A phenylalanine on the target's first helix offers a binder a hydrophobic foothold in a site that also carries plenty of charged and polar side chains. The target is a DMP19 family protein from Flavobacteriales, and the binder is a 90-residue helical miniprotein. Nothing here has been made or measured, and all structures and binding effects are predictions.

Target sequence: MTIELVHELFTAIAEANTNPFRILDGQNILKGNPVAKNIFVSVNGDGLIKNGGFDTYLYEIKSGKITNTHVKQAFEEIGFTSGLEILNKARRSANLNALDMAYYQLDEEFEQLLTDYLQQHWDTPEFIAYCDSISFKRDQ

Starting binder: MFEEEALEFLEEVKEIVKNSKYRDRLLKIADKVVDFMSSEDPTPESIRKAWKEVEKELKEIEDLDDEDVKDFRSAAQFYFIKVRRKIERQ

A model of the two together, with the target as the first chain:
Amino acid sequence: MTIELVHELFTAIAEANTNPFRILDGQNILKGNPVAKNIFVSVNGDGLIKNGGFDTYLYEIKSGKITNTHVKQAFEEIGFTSGLEILNKARRSANLNALDMAYYQLDEEFEQLLTDYLQQHWDTPEFIAYCDSISFKRDQ
Amino acid sequence: MFEEEALEFLEEVKEIVKNSKYRDRLLKIADKVVDFMSSEDPTPESIRKAWKEVEKELKEIEDLDDEDVKDFRSAAQFYFIKVRRKIERQ
């Protein structure tokens, strides 16, 4: 299991469930297969933080379809407790730049936790059925 | 370069803004983003700076609850995530 495969899955989930033909939005991801949800939400939440820091993250979750609660639950499900701890501090801190720097140091841990989480569910019937439903090829 | 990612982003933006009252402003922002991300050697820091410029432009619209503006921000975030992953894998 590689982080590259996780990102291929993230892309496939996004394209199947957002509006590439104006059919689906992000709500179907949040109500769908729990493994797909946790992968999508974790990568999206991490991406918000890495795109513009916690200042951007806190702004985007107020007006986006993915909420802070969704990200906290996804981080908890994949076992990213170190990232969850920093995320909780960011809601109450006046020094977001220091928390940004601390979060950026967790990238290898985050990637390992994502790959381990996907590996744990890779061969479950429900996940296989989900991958088939979005035409994602598990054998690459 | 990230030509495939930029093409996908611009096509998504064109669909998002097709009937939007903010069409011209969002298309202009999208073009600026693609131009910035087409620099020869983007870094994680330069990508964060690019997002801050996008954020600044979007705040000037002052209608952040508009569904097309929200969809634009989501498409831009997706584009940035893909570009950053490719840089970090190099």
């Amino acid at each position: 299991m590689t982080i590259e495969l996780v990102h291929e899955l993230f892309t496939a989930i996004a394209e199947a469930n957002t509006n590439p033909f104006r059919i689906l939005d992000g709500q179907n991801i949040l109500k769908g297969n729990p493994v797909a949800k946790n992968i999508f939400v974790s990568v999206n939440g991490d991406g918000l933080i890495k795109n513009g820091g916690f200042d951007t993250y806190l702004y985007e979750i107020k007006s986006g379809k993915i909420t802070n609660t969704h990200v906290k639950q996804a981080f908890e499900e994949i076992g990213f407790t170190s990232g969850l701890e920093i995320l909780n501090k960011a809601r109450r801190s006046a020094n977001l730049n220091a928390l940004d720097m601390a979060y950026y140091q967790l990238d290898e841990e985050f990637e390992q936790l994502l790959t381990d989480y996907l590996q744990q569910h890779w061969d479950t019937p429900e996940f296989i059925a989900y991958c088939d439903s979005i035409s994602f090829k598990r054998d690459q | 370069m990230f030509e495939e990612e930029a093409l996908e982003f611009l096509e998504e933006v064109k669909e998002i803004v097709k009937n939007s009252k903010y069409r011209d402003r969002l298309l202009k922002i999208a073009d600026k983003v693609v131009d910035f991300m087409s620099s020869e050697d983007p870094t994680p820091e330069s990508i964060r700076k690019a997002w801050k410029e996008v954020e600044k432009e979007l705040k000037e619209i002052e209608d952040l609850d508009d569904e097309d503006v929200k969809d634009f921000r989501s498409a831009a975030q997706f584009y940035f995530i893909k570009v950053r992953r490719k840089i970090e894998r190099q």

The starting design meets the target mainly through its third and fourth helices. Each candidate is built on the template, the best design so far, and every substitution is in the binder.

## Candidate 1: Q77N, R84E, R89Y

On helix 4, Gln77 lies against the target's Leu48, Arg84 rests on its Lys50 and hydrogen-bonds to its Asn51, and Arg89 pairs with its Glu4. With Q77N, R84E and R89Y, predicted binding is much weaker than the template's. No reliable pose emerges. A carboxylate beside the target's Lys50 might sound attractive, but its effect cannot be separated from the others.

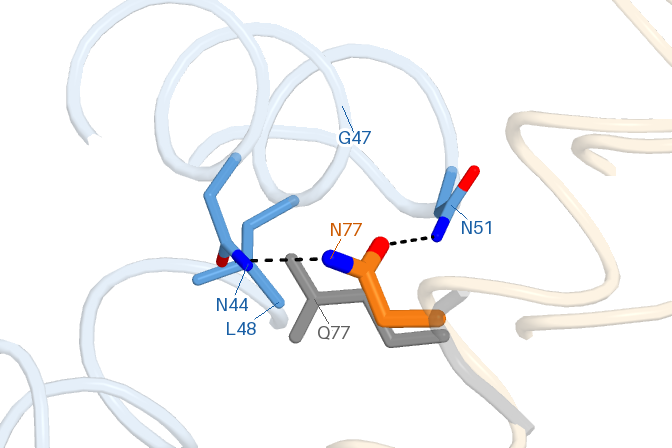
Q77N with target Asn44, Gly47, Leu48 and Asn51, showing the old side chain in gray, the new in orange and target residues in blue. Only one of the repeated predictions is pictured each time, with dashes for its possible hydrogen bonds; the discussion ignores those that don't recur across predictions.

## Candidate 2: I47T, R48P, K52L

Take I47T, R48P and K52L, all on helix 3. Ile47 grazes target Asn51, Arg48 contacts target Asn51 and Tyr104, and Lys52 engages target Gly52, Asp55 and Thr56. The set is predicted to hurt binding badly, and the binder cannot be placed with confidence. Proline could disturb the helix, and leucine cannot supply lysine's salt bridge or hydrogen bonds.

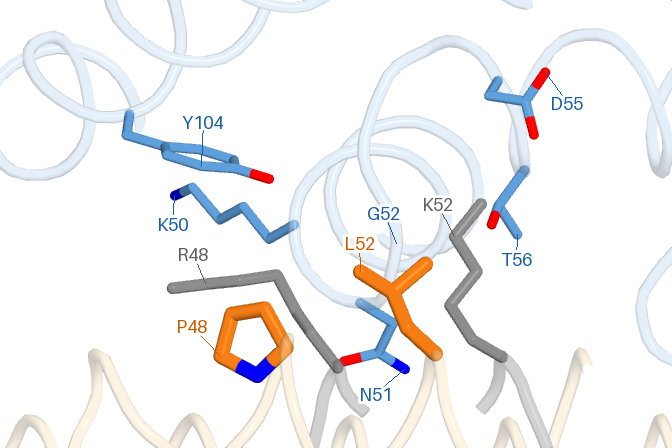
K52L and R48P with target Asn51, Gly52, Asp55, Thr56 and Tyr104.

## Candidate 3: S74D

Ser74, on helix 4, has no consistent partner on the target. The S74D variant loses predicted affinity. The aspartate finds no partner either, so the contacts leave the loss unexplained.

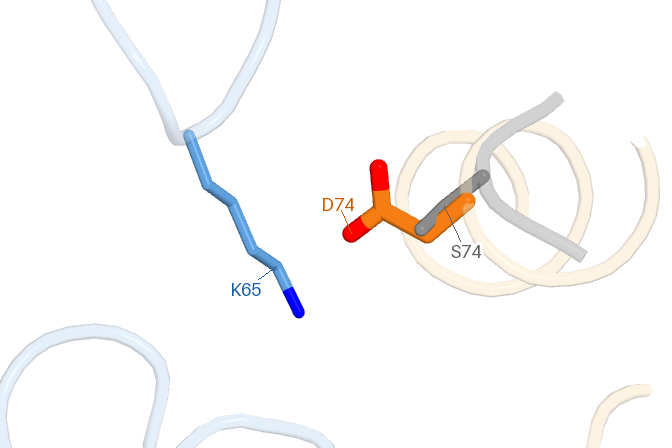
S74D with target Lys65.

## Candidate 4: R73Y

Arg73, on helix 4, lies along the target's Tyr59 and Glu60, forming a salt bridge with Glu60 and a hydrogen bond to its Ser63. When R73Y is applied, binding should weaken sharply. No dependable pose remains, perhaps because a rigid, neutral ring imitates a flexible cation poorly.

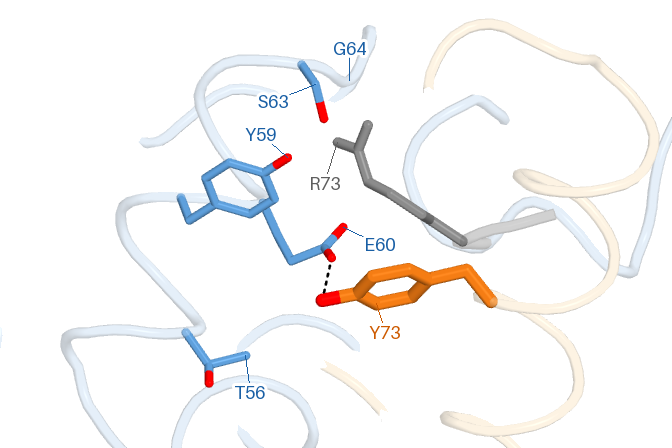
R73Y with target Tyr59, Glu60 and Ser63.

## Candidate 5: R89N

R89N replaces the arginine near the binder's C-terminus that pairs with target Glu4. The model puts this candidate on par with the template, which stays. Asparagine only brushes target Ile3 and Glu4. Elsewhere, contacts appear with the target's Phe21 and Arg22, while some with its Tyr59 and Ser63 go. The terminal salt bridge looks dispensable.

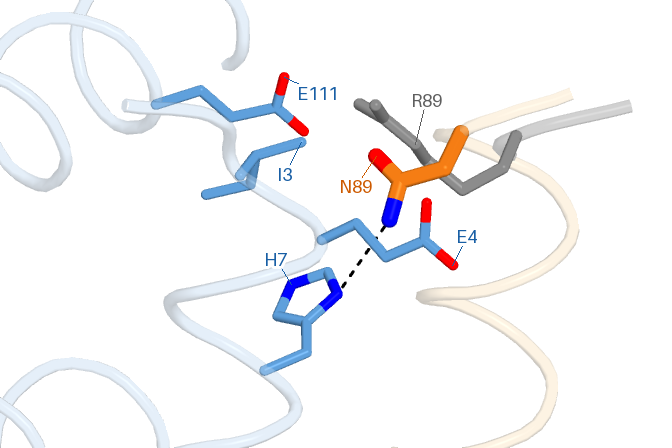
R89N with target Ile3 and Glu4.

## Candidate 6: E55N

The binder's Glu55, on helix 3, hydrogen-bonds to target Thr56 while sitting near the like-charged target Asp55. For E55N, the prediction is weaker binding. The pose becomes uncertain, but the shorter asparagine may fail to reach Thr56, a cost that could outweigh any relief from repulsion.

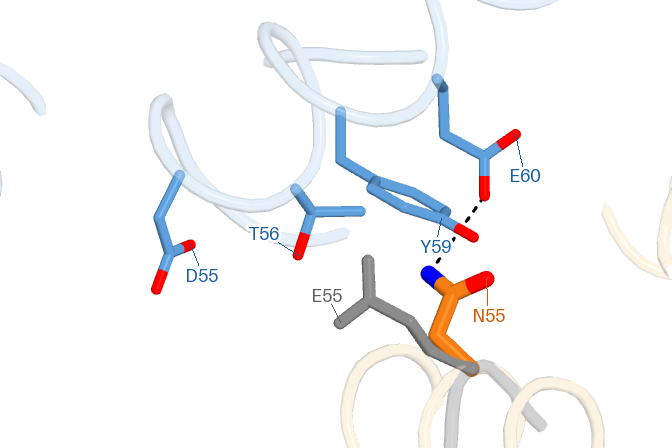
E55N with target Asp55 and Thr56.

## Candidate 7: K49E, R73L, R85H

Now consider K49E, R73L and R85H. Lys49, on helix 3, has no regular target contact, Arg73 holds target Tyr59, Glu60 and Ser63, and Arg85, on helix 4, hydrogen-bonds to target His7 and pairs with target Glu111. Predicted binding hardly changes, and the template stays. Glu49 is uninvolved, Leu73 touches only Glu60, and His85 settles against the target's His7 and Phe10. The new ring contact may offset the lost salt bridges, though nothing isolates it.

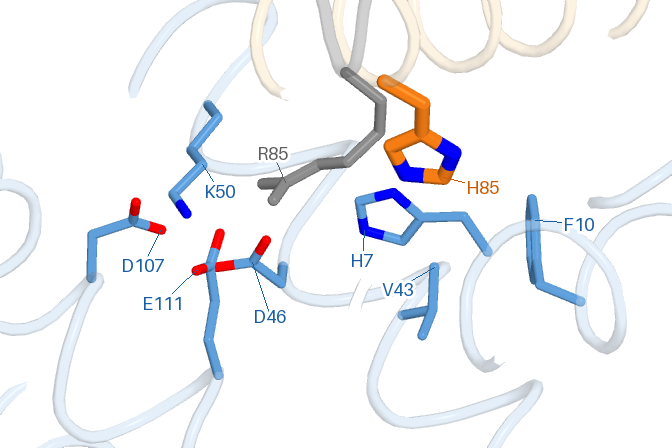
R85H with target His7, Phe10 and Glu111.

## Candidate 8: L64W, R73E, F78Y

Leu64, in a binder loop, touches target Tyr59, Arg73 pairs with target Glu60, and Phe78, on helix 4, covers target Phe10 and Ala14. The variant with L64W, R73E and F78Y loses much of its predicted affinity and has no convincing pose. Placing an acid opposite Glu60 is a natural suspect, although the bulkier rings could contribute.

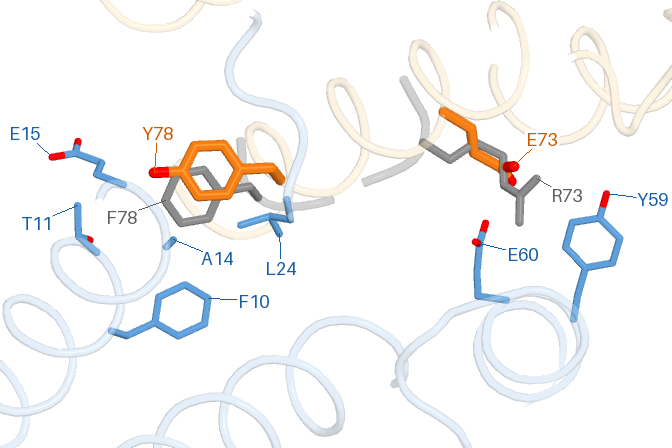
F78Y and R73E with target Phe10, Ala14, Tyr59 and Glu60.

## Candidate 9: R85F

Arg85 makes its polar contacts with target His7 and Glu111. When R85F is applied, binding should strengthen greatly, and this becomes the template. Phenylalanine nestles against the target's His7, Phe10 and Val43, and the backbone of binder Gln77 gains a hydrogen bond to target Asn51. Covering this largely nonpolar patch seems worth more than the salt bridge. Histidine, being smaller and more polar, reached Phe10 but not Val43.

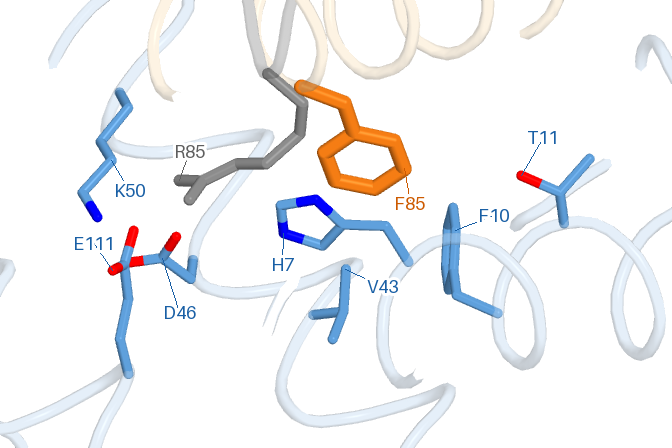
R85F with target His7, Phe10, Val43 and Glu111.

## Candidate 10: R73F, S74D, R89H

In this template, Arg73 contacts target Tyr59 and Glu60, Ser74 hydrogen-bonds to the backbone of target Ile23, and Arg89 pairs with target Glu4. Together, R73F, S74D and R89H presumably make a far inferior binder. His89 finds target Ile3 and Glu111, but Phe73 cannot pair with Glu60, and Asp74 sits close to that same acid. Exchanging attraction for repulsion there is a plausible cause.

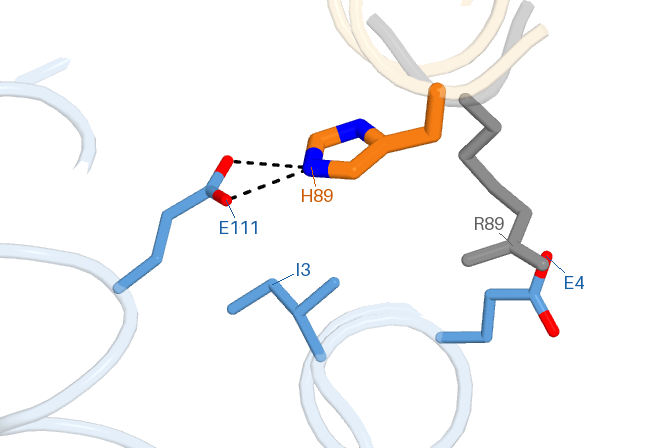
R89H with target Ile3, Glu4 and Glu111.

## Candidate 11: D65Q, D71A, Q77H

The binder's loop residue Asp65 has no lasting target contact. On helix 4, Asp71 pairs with target Arg22, and Gln77 meets target Leu48 and Asn51. With D65Q, D71A and Q77H, predicted binding improves, and all three pass into the template.

Gln65 skims target Tyr59, and Ala71 rests against Arg22. His77 keeps glutamine's contacts and adds a hydrogen bond to target Glu60. A ring bridging Asn51 and Glu60 is an appealing explanation, as is shedding negative charge against an acidic target, but the credit belongs to the set.

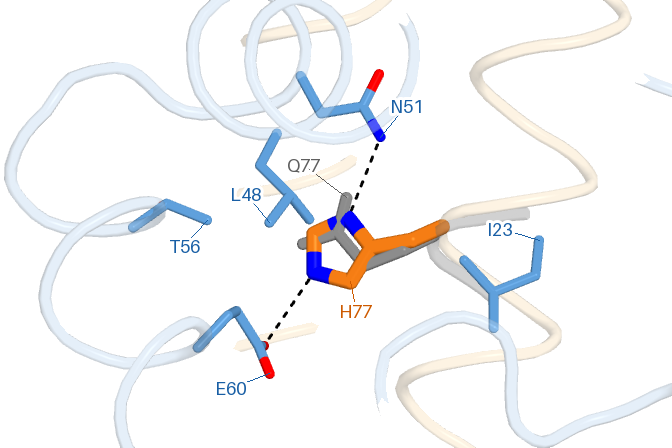
Q77H with target Leu48, Asn51 and Glu60.

## Candidate 12: W51F, K59R, I81M

Next come W51F, K59R and I81M. On helix 3, Trp51 leans on target Asn51 and Thr56, while Lys59 has no settled partner. On helix 4, Ile81 lies over target Gly47. The combination is predicted to hurt binding severely.

Phe51 keeps its neighbours, Arg59 gains target Asp55 and Tyr59, and Met81 adds target Phe10. However, binder Glu55 loses its bond to target Thr56 and approaches target Glu60, which His77 releases. The added contacts may come at the expense of better ones.

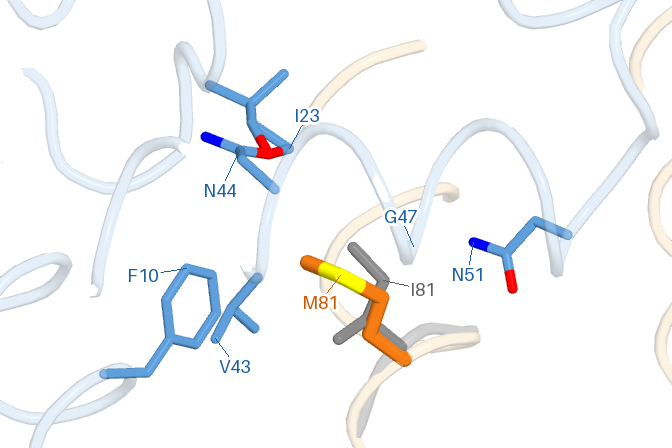
I81M with target Phe10 and Gly47.

## Candidate 13: R73F, S74D, R89H

Here R73F, S74D and R89H are made in the His77 template, where Arg73 holds target Tyr59 and Glu60, Ser74 meets target Arg22 and Ile23, and Arg89 pairs with target Glu4. The variant suffers a large predicted loss of affinity. Phe73 touches target Leu48 and Glu60, Asp74 has no stable partner, and His89 turns to target Ile3 and Glu111. His77 also loses hydrogen bonds, suggesting that the damage spreads.

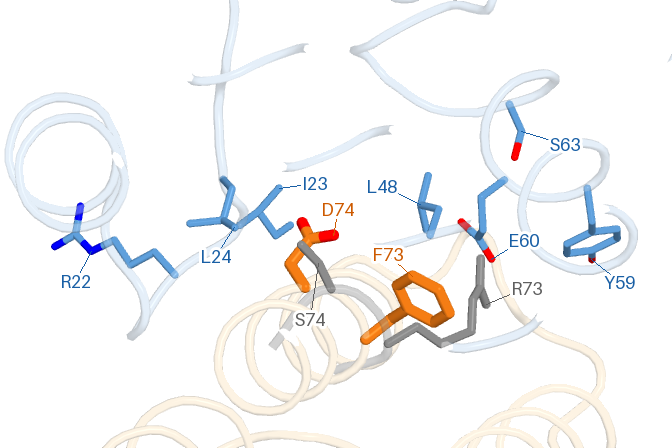
R73F and S74D with target Arg22, Ile23, Leu48, Tyr59 and Glu60.

## Candidate 14: R73L

R73L alone replaces the arginine that lies against target Tyr59 and pairs with target Glu60. Binding should weaken markedly. Leucine merely touches Glu60, while His77 leaves that acid for the target's Ile23, Leu24 and Asn44. Arginine may therefore help position its neighbour. Leucine was tolerated in candidate 7, but with different companions and glutamine at position 77.

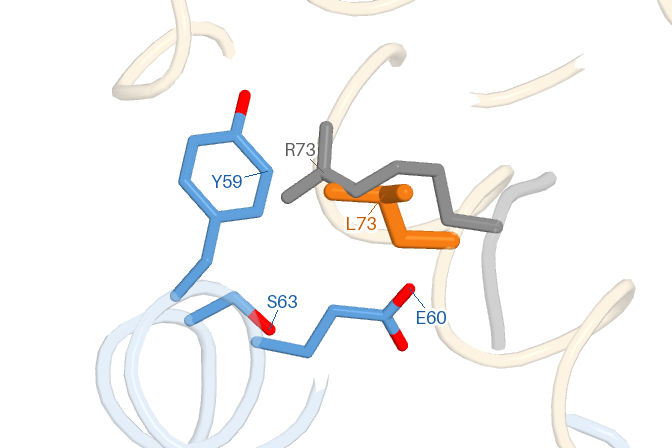
R73L with target Tyr59, Glu60 and Ser63.

## Candidate 15: R73F

R73F puts a ring in place of the same arginine, beside target Tyr59 and Glu60. The predicted binder is far inferior to the template. Phenylalanine contacts target Leu24 and Glu60, but His77 loses its hydrogen bond to Glu60 and its backbone bond to target Asn51. Hydrophobic contact apparently cannot replace the charge pair, and this substitution alone could account for much of the loss in candidate 13.

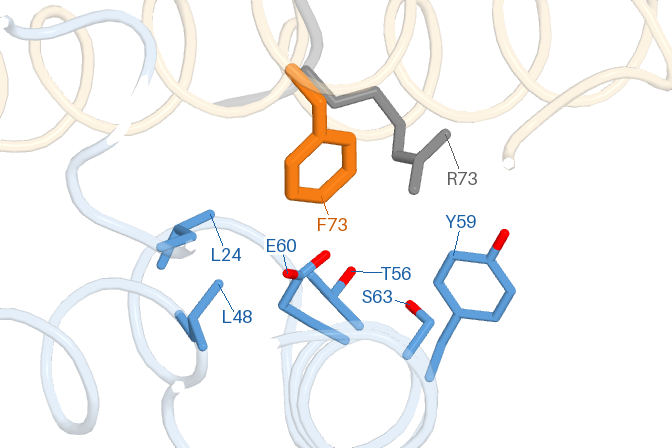
R73F with target Leu24, Tyr59 and Glu60.

## Candidate 16: F78Y

Phe78 now sits against the target's Phe10, Ala14 and Ile23. For F78Y, predicted binding is essentially unchanged, and the template stays. Tyrosine keeps those contacts and extends to target Pro20 and Phe21. There seems to be room for the hydroxyl but little reward, which also makes it an unlikely culprit in candidate 8.

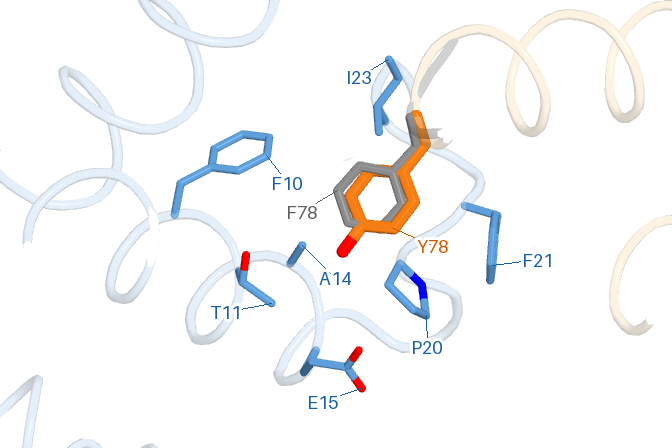
F78Y with target Phe10, Ala14, Pro20, Phe21 and Ile23.

## Candidate 17: E12I, E55K, R73Y

Consider E12I, E55K and R73Y. Glu12, on helix 1, touches target Phe21, Glu55 hydrogen-bonds to target Thr56, and Arg73 pairs with target Glu60. The set is expected to hurt binding heavily, and no trustworthy pose results. R73Y was damaging by itself earlier, so we learn little about the other two.

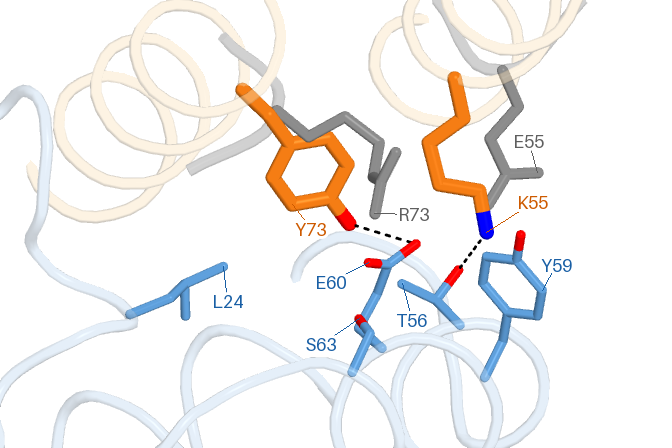
R73Y and E55K with target Thr56, Tyr59 and Glu60.

## Candidate 18: I16V, Q65N, F80Q

Ile16, on helix 1, contacts target Phe21, the loop's Gln65 skims target Tyr59, and Phe80, on helix 4, grazes target Asn51. The variant with I16V, Q65N and F80Q roughly keeps its predicted affinity, and the template stays. Val16 still reaches Phe21, Asn65 drifts free, and Gln80 settles against Asn51 as binder Trp51 loses its contacts. These marginal positions appear forgiving, though gains and losses may cancel.

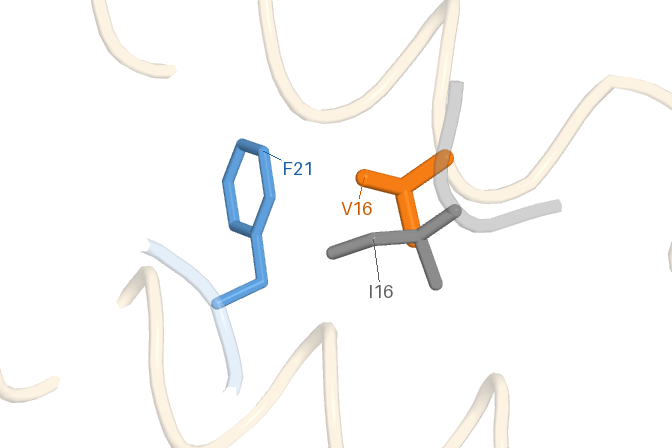
I16V with target Phe21.

## What this target wants

The best design is candidate 11, carrying D65Q, D71A, Q77H and R85F. It has a confidently modelled interface and is predicted to bind far better than the start.

Final binder: MFEEEALEFLEEVKEIVKNSKYRDRLLKIADKVVDFMSSEDPTPESIRKAWKEVEKELKEIEDLQDEDVKAFRSAAHFYFIKVRFKIERQ

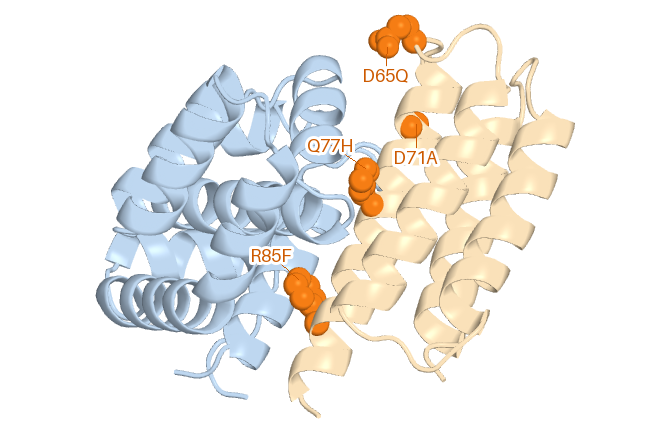
The final complex, with the target pale blue, the binder pale orange and side chains that differ from the start as orange spheres.

The predictions favor a helix 4 that covers the target's nonpolar patch and complements its polar groups. Phenylalanine at binder position 85, against target His7, Phe10 and Val43, gives the clearest gain. Position 78 takes phenylalanine or tyrosine over target Phe10, Ala14 and Ile23. Position 73 favors arginine, paired with target Glu60, and histidine at 77 links that acid to target Asn51, though its benefit is seen only in combination.

On helix 3, the models favor keeping Glu55 for its hydrogen bond to target Thr56. Binder Lys52, Ile81 and Arg84 also look worth keeping for their contacts with target Asp55, Gly47 and Asn51 respectively, although each is changed only in groups. Positions 16, 65, 80 and 89 seem more permissive.

The predictions argue against hydrophobic or acidic replacements at 73, aspartate at 74 and asparagine at 55, and probably against proline within helix 3. Extra contacts are of doubtful value when they come with the loss of the binder's hydrogen bonds to the target's Asn51, Thr56 and Glu60.